The target is a polymerase beta nucleotidyltransferase domain-containing protein from a Spirochaetota bacterium, and the binder is a 71-residue minibinder with two helices.

Target sequence: MKRLTPYEETVIRSFIEYFSSFSMIGSIVLYGSRSKGISNEYSDVDIAVVVDKVSHVKDIEKKIEEWNISKSPEILIHFLVINEDGLHKTEIGREILKGDILWSKQHRVQTTSST

Starting design: NEQERLIDLIFDRYRRRLRALRREMRALRREMAKNRGDPEAMARFQAEYEAVRTEYRELQAELLREIQAIL

The two are predicted to dock like this:
Amino acid sequence: MKRLTPYEETVIRSFIEYFSSFSMIGSIVLYGSRSKGISNEYSDVDIAVVVDKVSHVKDIEKKIEEWNISKSPEILIHFLVINEDGLHKTEIGREILKGDILWSKQHRVQTTSST
Amino acid sequence: NEQERLIDLIFDRYRRRLRALRREMRALRREMAKNRGDPEAMARFQAEYEAVRTEYRELQAELLREIQAIL
């Protein structure tokens, strides 16, 4: 699927490899026009990083900024850090939920049981 | 620790300008998206984009050299 260029895929893979080691990050999601298949090569690349608690949002935002600065000036990826609560209670969260999950924690346990 | 503090200070010196350049690059990419069918506008926006990208890369390289020097 031609939603991302090979360079963009390489950069995003490197991002995922680094940030997937952070315990508070639950998923990394491609959303926006690239996820909807209505983009061109000049469109923004929108990546959401879903964290478990609002208290981790600022820390992860700082880490992402430092990663962007240290790795490539050609990363024109728009990163949004959002907690699980914001994911389910906001319009942008609903858009992210329709996006393409690029990475998620394995073994995520549902807390709702059927009896 | 002292090394972490020094690295933070180095990032702080460059952060504002690098953010501004990144914002400018994104704005120029959006202008290019709007003007895909206009070769003269595209040429102007592409030239502006490359100039901003060059300044960004130069500042990034300077920042990374300063960080390496204290490691």

The binder's first helix runs from the target's helical residues E65, E66 and I69, past L76 and H78, to a loop bearing Y42 and D44. Its second helix meets the target's I69, P73 and E74. All structures and binding changes here are computed, not observed in an experiment.

Each variant makes one replacement in the binder and is compared with the parent sequence, the best design up to that point.

Does D8S sacrifice predicted binding strength?

Result: No, predicted strength is about the same, and the parent sequence stays. D8, in the first helix, sits near the target's similarly charged E66. Serine removes that pairing but only grazes the target's K62, so any relief from repulsion seems too small to matter.

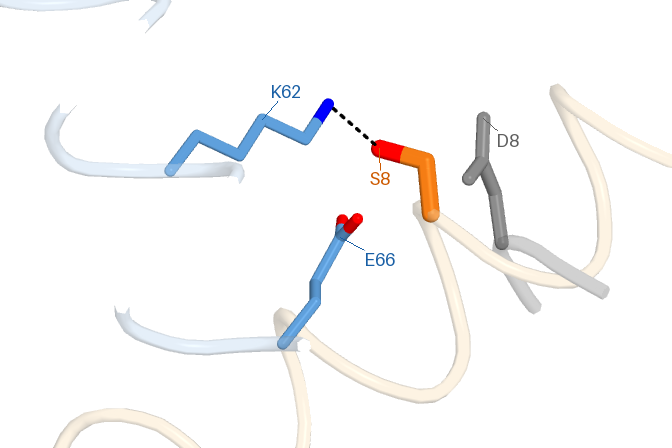
D8S near the target's K62 and E66, with the old side chain in gray, the new one in orange and target residues in blue. Only one of the repeated predictions is pictured each time, with dashes for its possible hydrogen bonds; the description keeps to bonds found in a majority of the models.

Would you expect R15G to help this binder engage the target?

Result: No, it should hinder engagement, and it is dropped. R15 lies against the target's E65 and forms a salt bridge with it. With glycine, the model cannot place the binder reliably. Losing the bridge is a plausible cause, as is glycine's tendency to destabilize a helix.

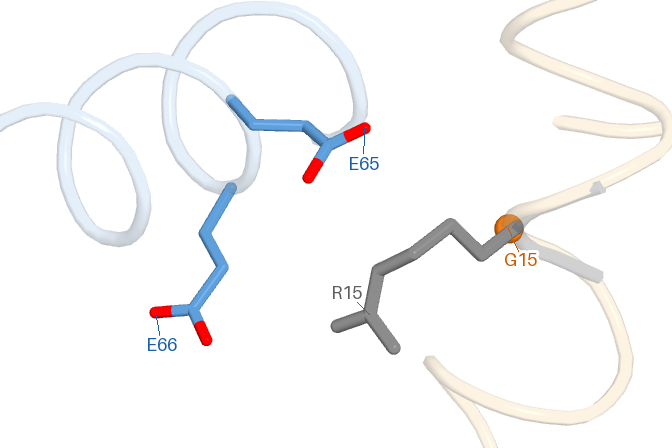
R15G laid onto the parent's pose, beside the target's E65 and E66.

Is Y56I a gain, a loss or neutral for predicted binding?

Result: A predicted loss, so tyrosine stays. From the second helix, Y56 rests against the target's P73. The isoleucine variant has no dependable modelled pose, though one possibility is that this shorter, branched side chain cannot reach the target's loop.

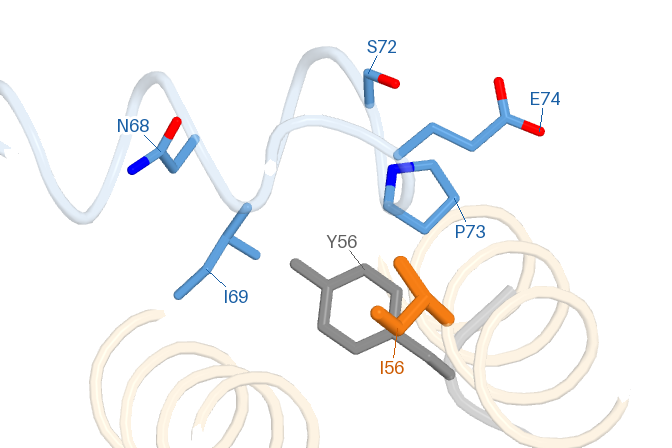
Y56I laid onto the parent's pose, with the target's N68, I69, S72, P73 and E74.

In which direction does Q60R shift predicted affinity?

Result: Upward; affinity likely rises, and Q60R enters the parent sequence. Q60, in the second helix, leans on the target's I69 and hydrogen bonds to its backbone. Arginine keeps both interactions and extends to the target's P73, so its extra length probably helps. Elsewhere, the binder's R19 settles against the target's E65, while R15 approaches the positive K62 on the target.

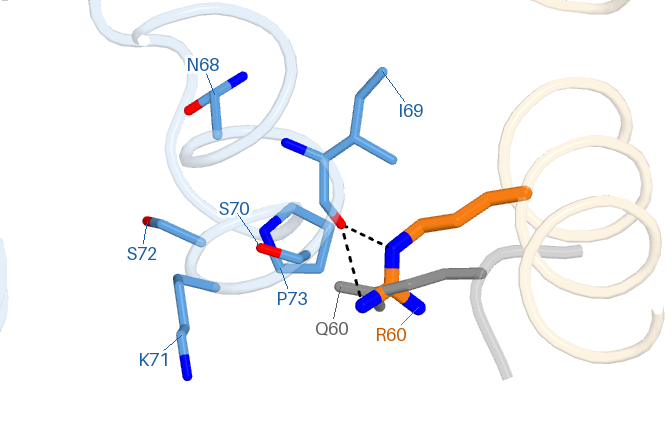
Q60R beside the target's stretch from N68 to P73.

Does F11K cost the design any predicted binding strength?

Result: Yes, predicted strength falls sharply, and the variant is discarded. F11, in the first helix, covers the target's E66 and I69. Lysine could in principle pair with the glutamate, but no trustworthy pose emerges. A flexible, charged chain is probably a poor substitute for a broad ring next to isoleucine.

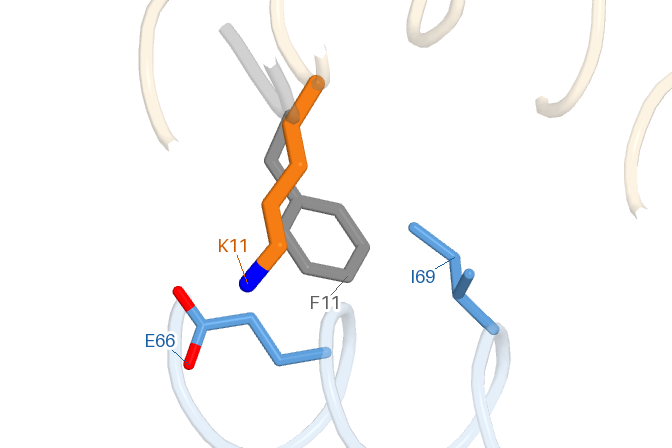
F11K with the target's E66 and I69.

Should L18F help the binder engage its target?

Result: Yes, it is predicted to help, and L18F is carried forward. Both leucine and phenylalanine at this first-helix position touch the target's I69, while the binder's R19 loses some contact with the target's E65. The contacts alone do not explain the gain, but the larger ring may fill the space around I69 more completely.

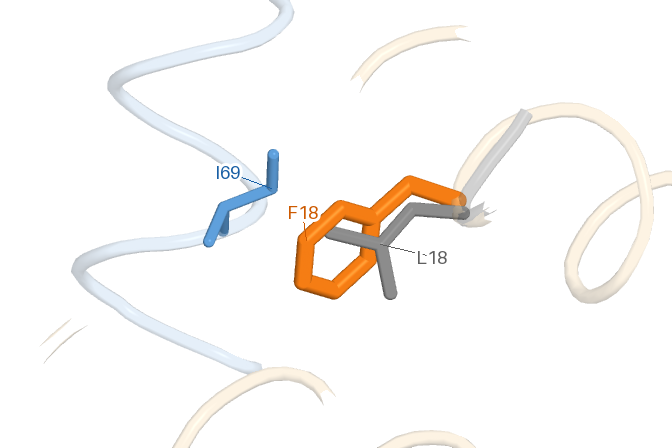
L18F next to the target's I69.

How would you label F11R for predicted binding: gain, loss or neutral?

Result: A predicted loss, and F11 stays. Arginine remains against the target's E66 and forms a salt bridge with it, but gives up I69. The binder's R29 and Y56 pick up the target's L76 and P73 respectively, while R60 slips off the target's S72. The new bridge apparently cannot repay the lost hydrophobic contact.

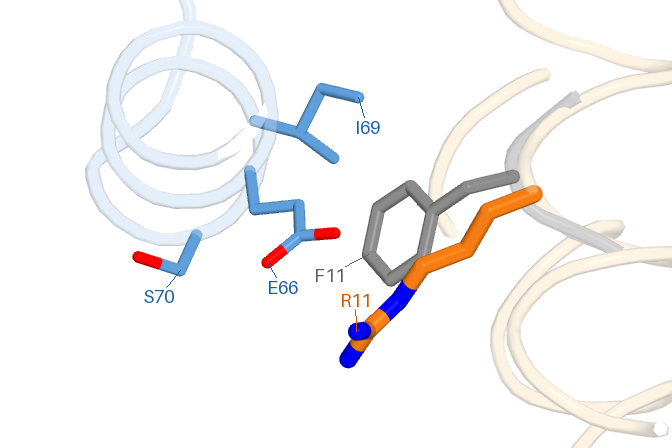
F11R with the target's E66, I69 and S70.

Which way does F11L move predicted affinity?

Result: Downward; affinity likely drops steeply, so the parent sequence is unchanged. Leucine still touches the target's E66 but no longer reaches I69. Being hydrophobic is evidently not enough here, and the size and shape of phenylalanine seem to matter too.

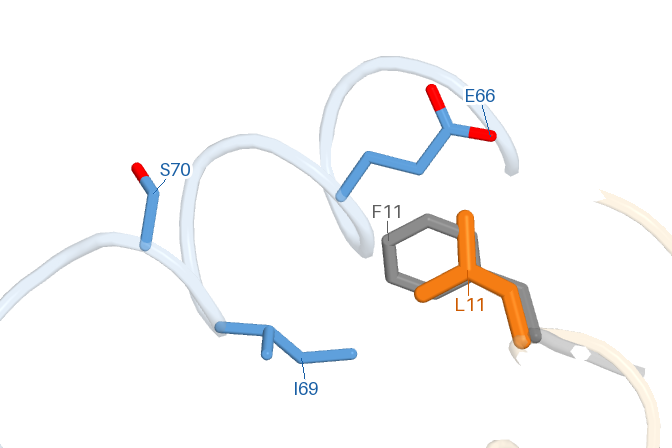
F11L beside the target's E66, I69 and S70.

Is predicted binding strength sacrificed by R26H?

Result: No, predicted strength improves, and R26H joins the parent sequence. R26, in the first helix, lies over the target's L76 and H78 and forms a salt bridge with D44. Histidine gives up the bridge but keeps the other contacts, and the binder's R29 is no longer close to the target's R34. A compact ring may fit better while easing the crowding of positive charge.

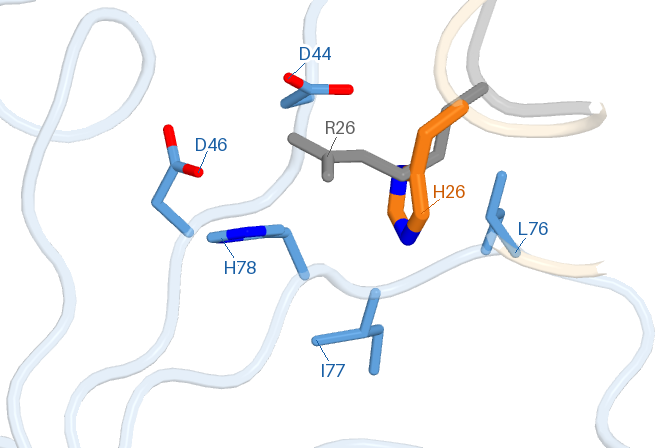
R26H among the target's D44, D46, L76, I77 and H78.

Would you expect R19H to improve engagement?

Result: No, it should weaken engagement, and it is set aside. R19 rests on the target's E65 and pairs with its charge. Histidine, shorter and mostly uncharged, only brushes that glutamate, and the binder's R29 moves back toward the target's R34. The missing salt bridge is the likeliest explanation.

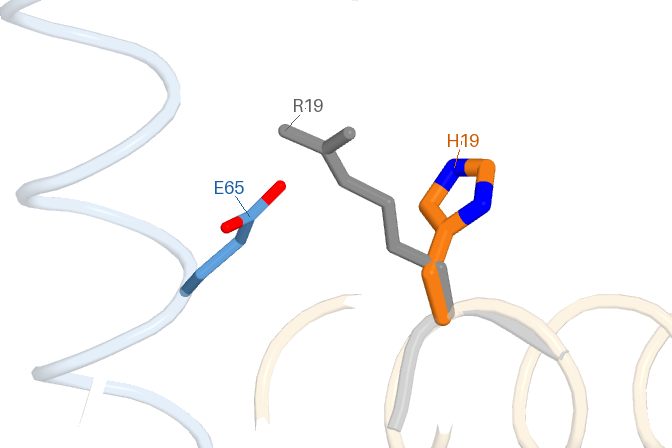
R19H facing the target's E65.

Does R29T count as a gain, a loss or neutral for predicted binding?

Result: A predicted loss, so arginine is retained. Late in the first helix, R29 lies along the target's Y42 and hydrogen bonds to the backbone of E41. Threonine trades these for a hydrogen bond to the target's D44. That seems a poor exchange for a long side chain that provides both packing and a polar tip.

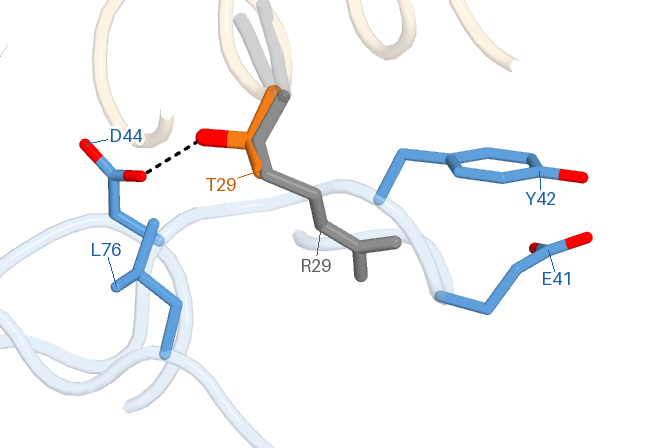
R29T with the target's E41, Y42, D44 and L76.

Where does R29I send predicted affinity?

Result: Downward; affinity likely drops a long way, and R29 stays. Isoleucine loses the hydrogen bond to the target's E41 and only skims Y42, D44 and L76. The binder's R30 also loses its salt bridge to the target's D44, and R36 leaves the target's N40. With neither arginine's reach nor threonine's hydroxyl, this end of the interface appears to loosen.

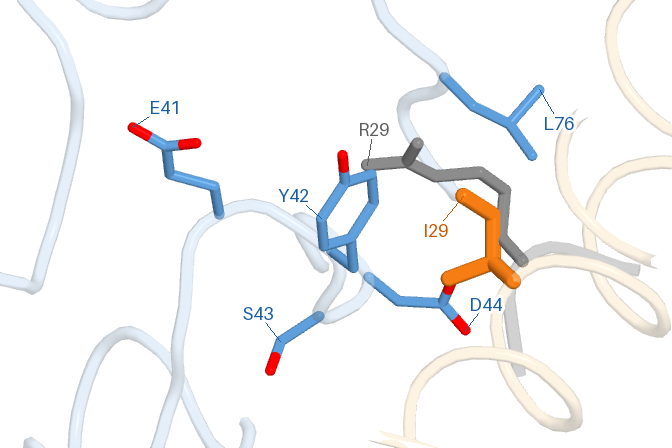
R29I beside the target's E41, Y42, S43, D44 and L76.

Does F11H give up predicted binding strength?

Result: Yes, a great deal of predicted strength is lost, and the variant is rejected. Histidine makes only glancing contact with the target's E66 and misses I69, while the binder's R29 nears the target's R34. A smaller, more polar ring apparently cannot stand in for phenylalanine.

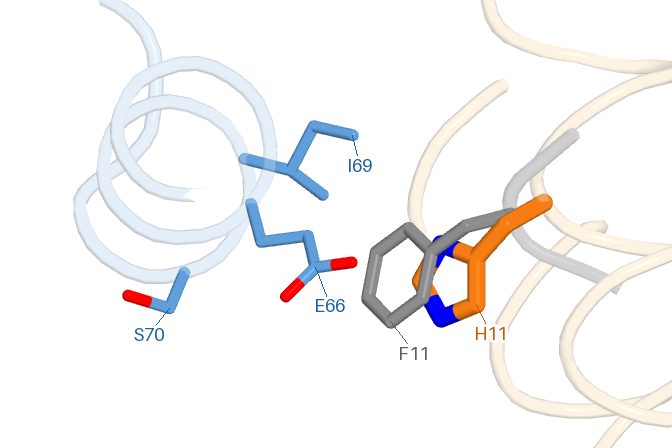
F11H with the target's E66, I69 and S70.

Is Y56R likely to help the binder engage the target?

Result: No, predicted engagement seems unaffected, and the parent sequence keeps tyrosine. In this parent, Y56 sits only lightly against the target's N68, I69 and S72. Arginine hydrogen bonds to S72 and the backbone of N68, without a net benefit. Since isoleucine fared worse, the position may need reach more than any particular chemistry.

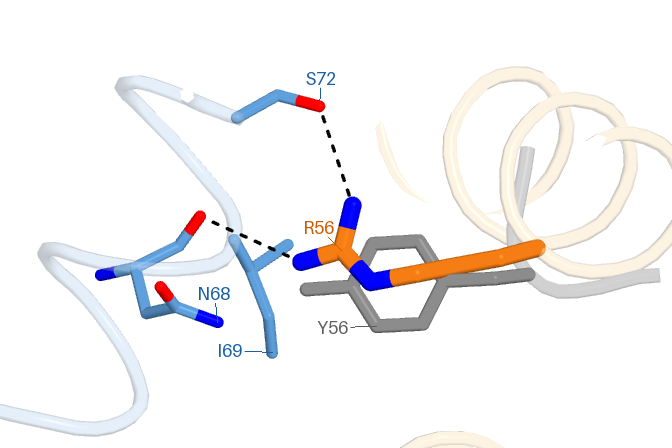
Y56R near the target's N68, I69 and S72.

Gain, loss or neutral: what does R22F do to predicted binding?

Result: A predicted gain, and R22F is adopted. R22, midway along the first helix, hydrogen bonds to the backbone of the target's I77. Phenylalanine instead nestles against the target's I69 and L76, and the binder's Y56 gains a hydrogen bond to the target's S72. Joining these hydrophobic side chains appears to be worth more than the original polar contact.

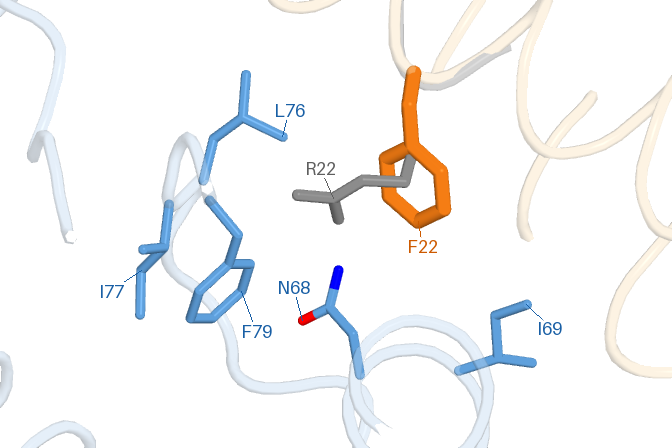
R22F among the target's N68, I69, L76, I77 and F79.

In which direction does F18A push predicted affinity?

Result: Downward; affinity likely drops sharply, so F18 remains. Alanine removes the ring that rests on the target's I69, and the model finds no convincing placement for the binder. Phenylalanine beats both leucine and alanine here, suggesting that hydrophobic bulk is what counts.

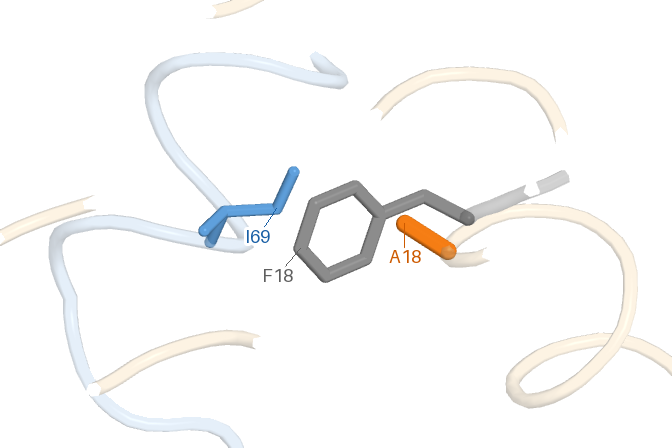
F18A opposite the target's I69.

Does D12N come at a cost in predicted binding strength?

Result: Yes, predicted strength declines, and D12 is kept. This first-helix aspartate only just reaches the target's K62. Asparagine makes no lasting contact, and the binder's R15 loses its close fit against the target's E65. The negative charge may help by attracting K62 or positioning R15, though such a faint contact leaves the cause uncertain.

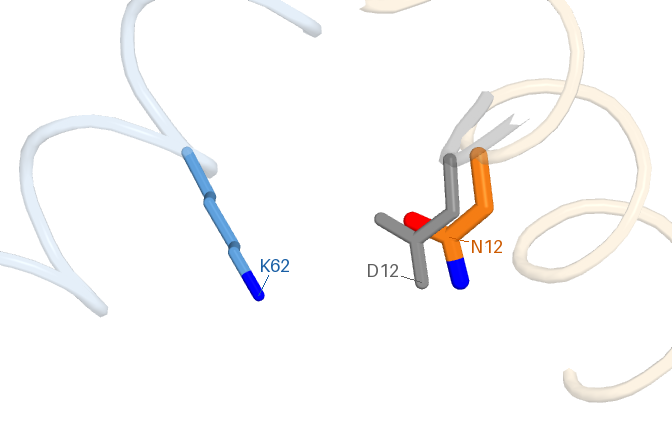
D12N near the target's K62.

Would you expect R53D to aid engagement with the target?

Result: No, it should hinder engagement, and it is not taken up. R53, in the second helix, forms a salt bridge with the target's E74, whereas aspartate holds no consistent contact. Elsewhere, the binder's R29 gains a hydrogen bond to the target's Y42 backbone, R15 moves away from the target's K62, and R19 loosens against the target's E65. Reversing the charge opposite a glutamate is the simplest explanation.

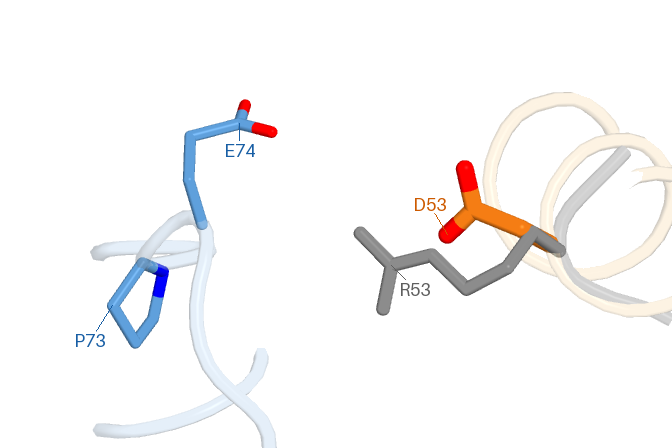
R53D with the target's P73 and E74.

Which label fits F22Y for predicted binding: gain, loss or neutral?

Result: A predicted loss, so phenylalanine stays. Tyrosine keeps the target's L76 and hydrogen bonds to N68 and the backbone of I77, but lets go of I69. The binder's R57 gains a salt bridge to the target's E74, while Y56 loses its bond to the target's S72. As with arginine at position 22, polar contacts seem not to make up for missing I69.

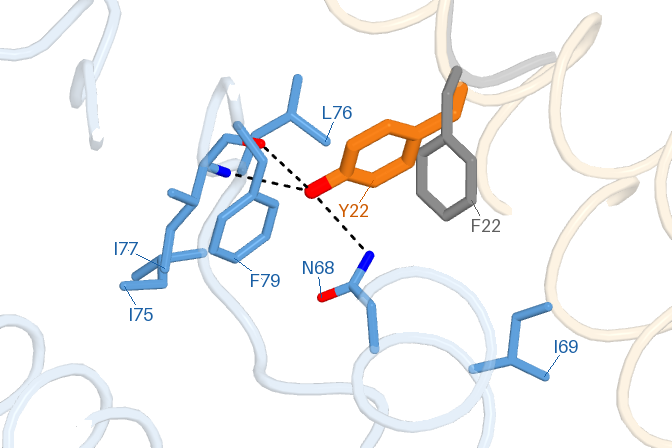
F22Y among the target's N68, I69, I75, L76, I77 and F79.

The best design overall is L18F/R22F/R26H/Q60R. It has a confidently modelled interface and is predicted to bind far better than the starting design.

Final design: NEQERLIDLIFDRYRRRFRALFREMHALRREMAKNRGDPEAMARFQAEYEAVRTEYRELRAELLREIQAIL

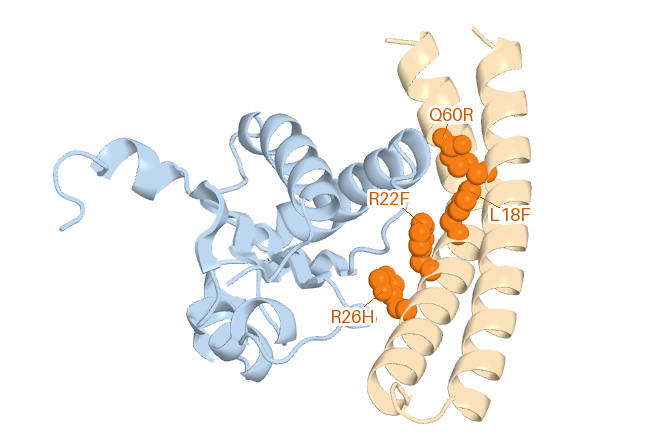
The final complex, with the target in pale blue, the binder in pale orange and the side chains that differ from the start as orange spheres.

So what does this target want? Above all, the predictions favor hydrophobic cover for its I69, supplied by phenylalanines at binder positions 11, 18 and 22, with F22 also reaching the target's L76. Histidine suits position 26, over the target's L76 and H78.

Around that center, the predictions favor long, positive side chains. The binder's R15 and R19 pair with the target's E65, R53 pairs with E74, and R60 hydrogen bonds to the backbone of the target's I69 and S70. The binder's R29 reaches the target's E41 and Y42. The binder's M32, A33 and M42 also surround that tyrosine, though no variant tests them. Aspartate is preferred to asparagine at binder position 12, while position 8 tolerates serine and position 56 accepts tyrosine or arginine.

The predictions argue against shrinking the phenylalanines or making them polar, shortening the arginines at 15, 19 and 29, putting isoleucine at 56, or reversing the charge at 53. In these models, a new hydrogen bond or salt bridge does not pay off when it costs contact with the target's I69.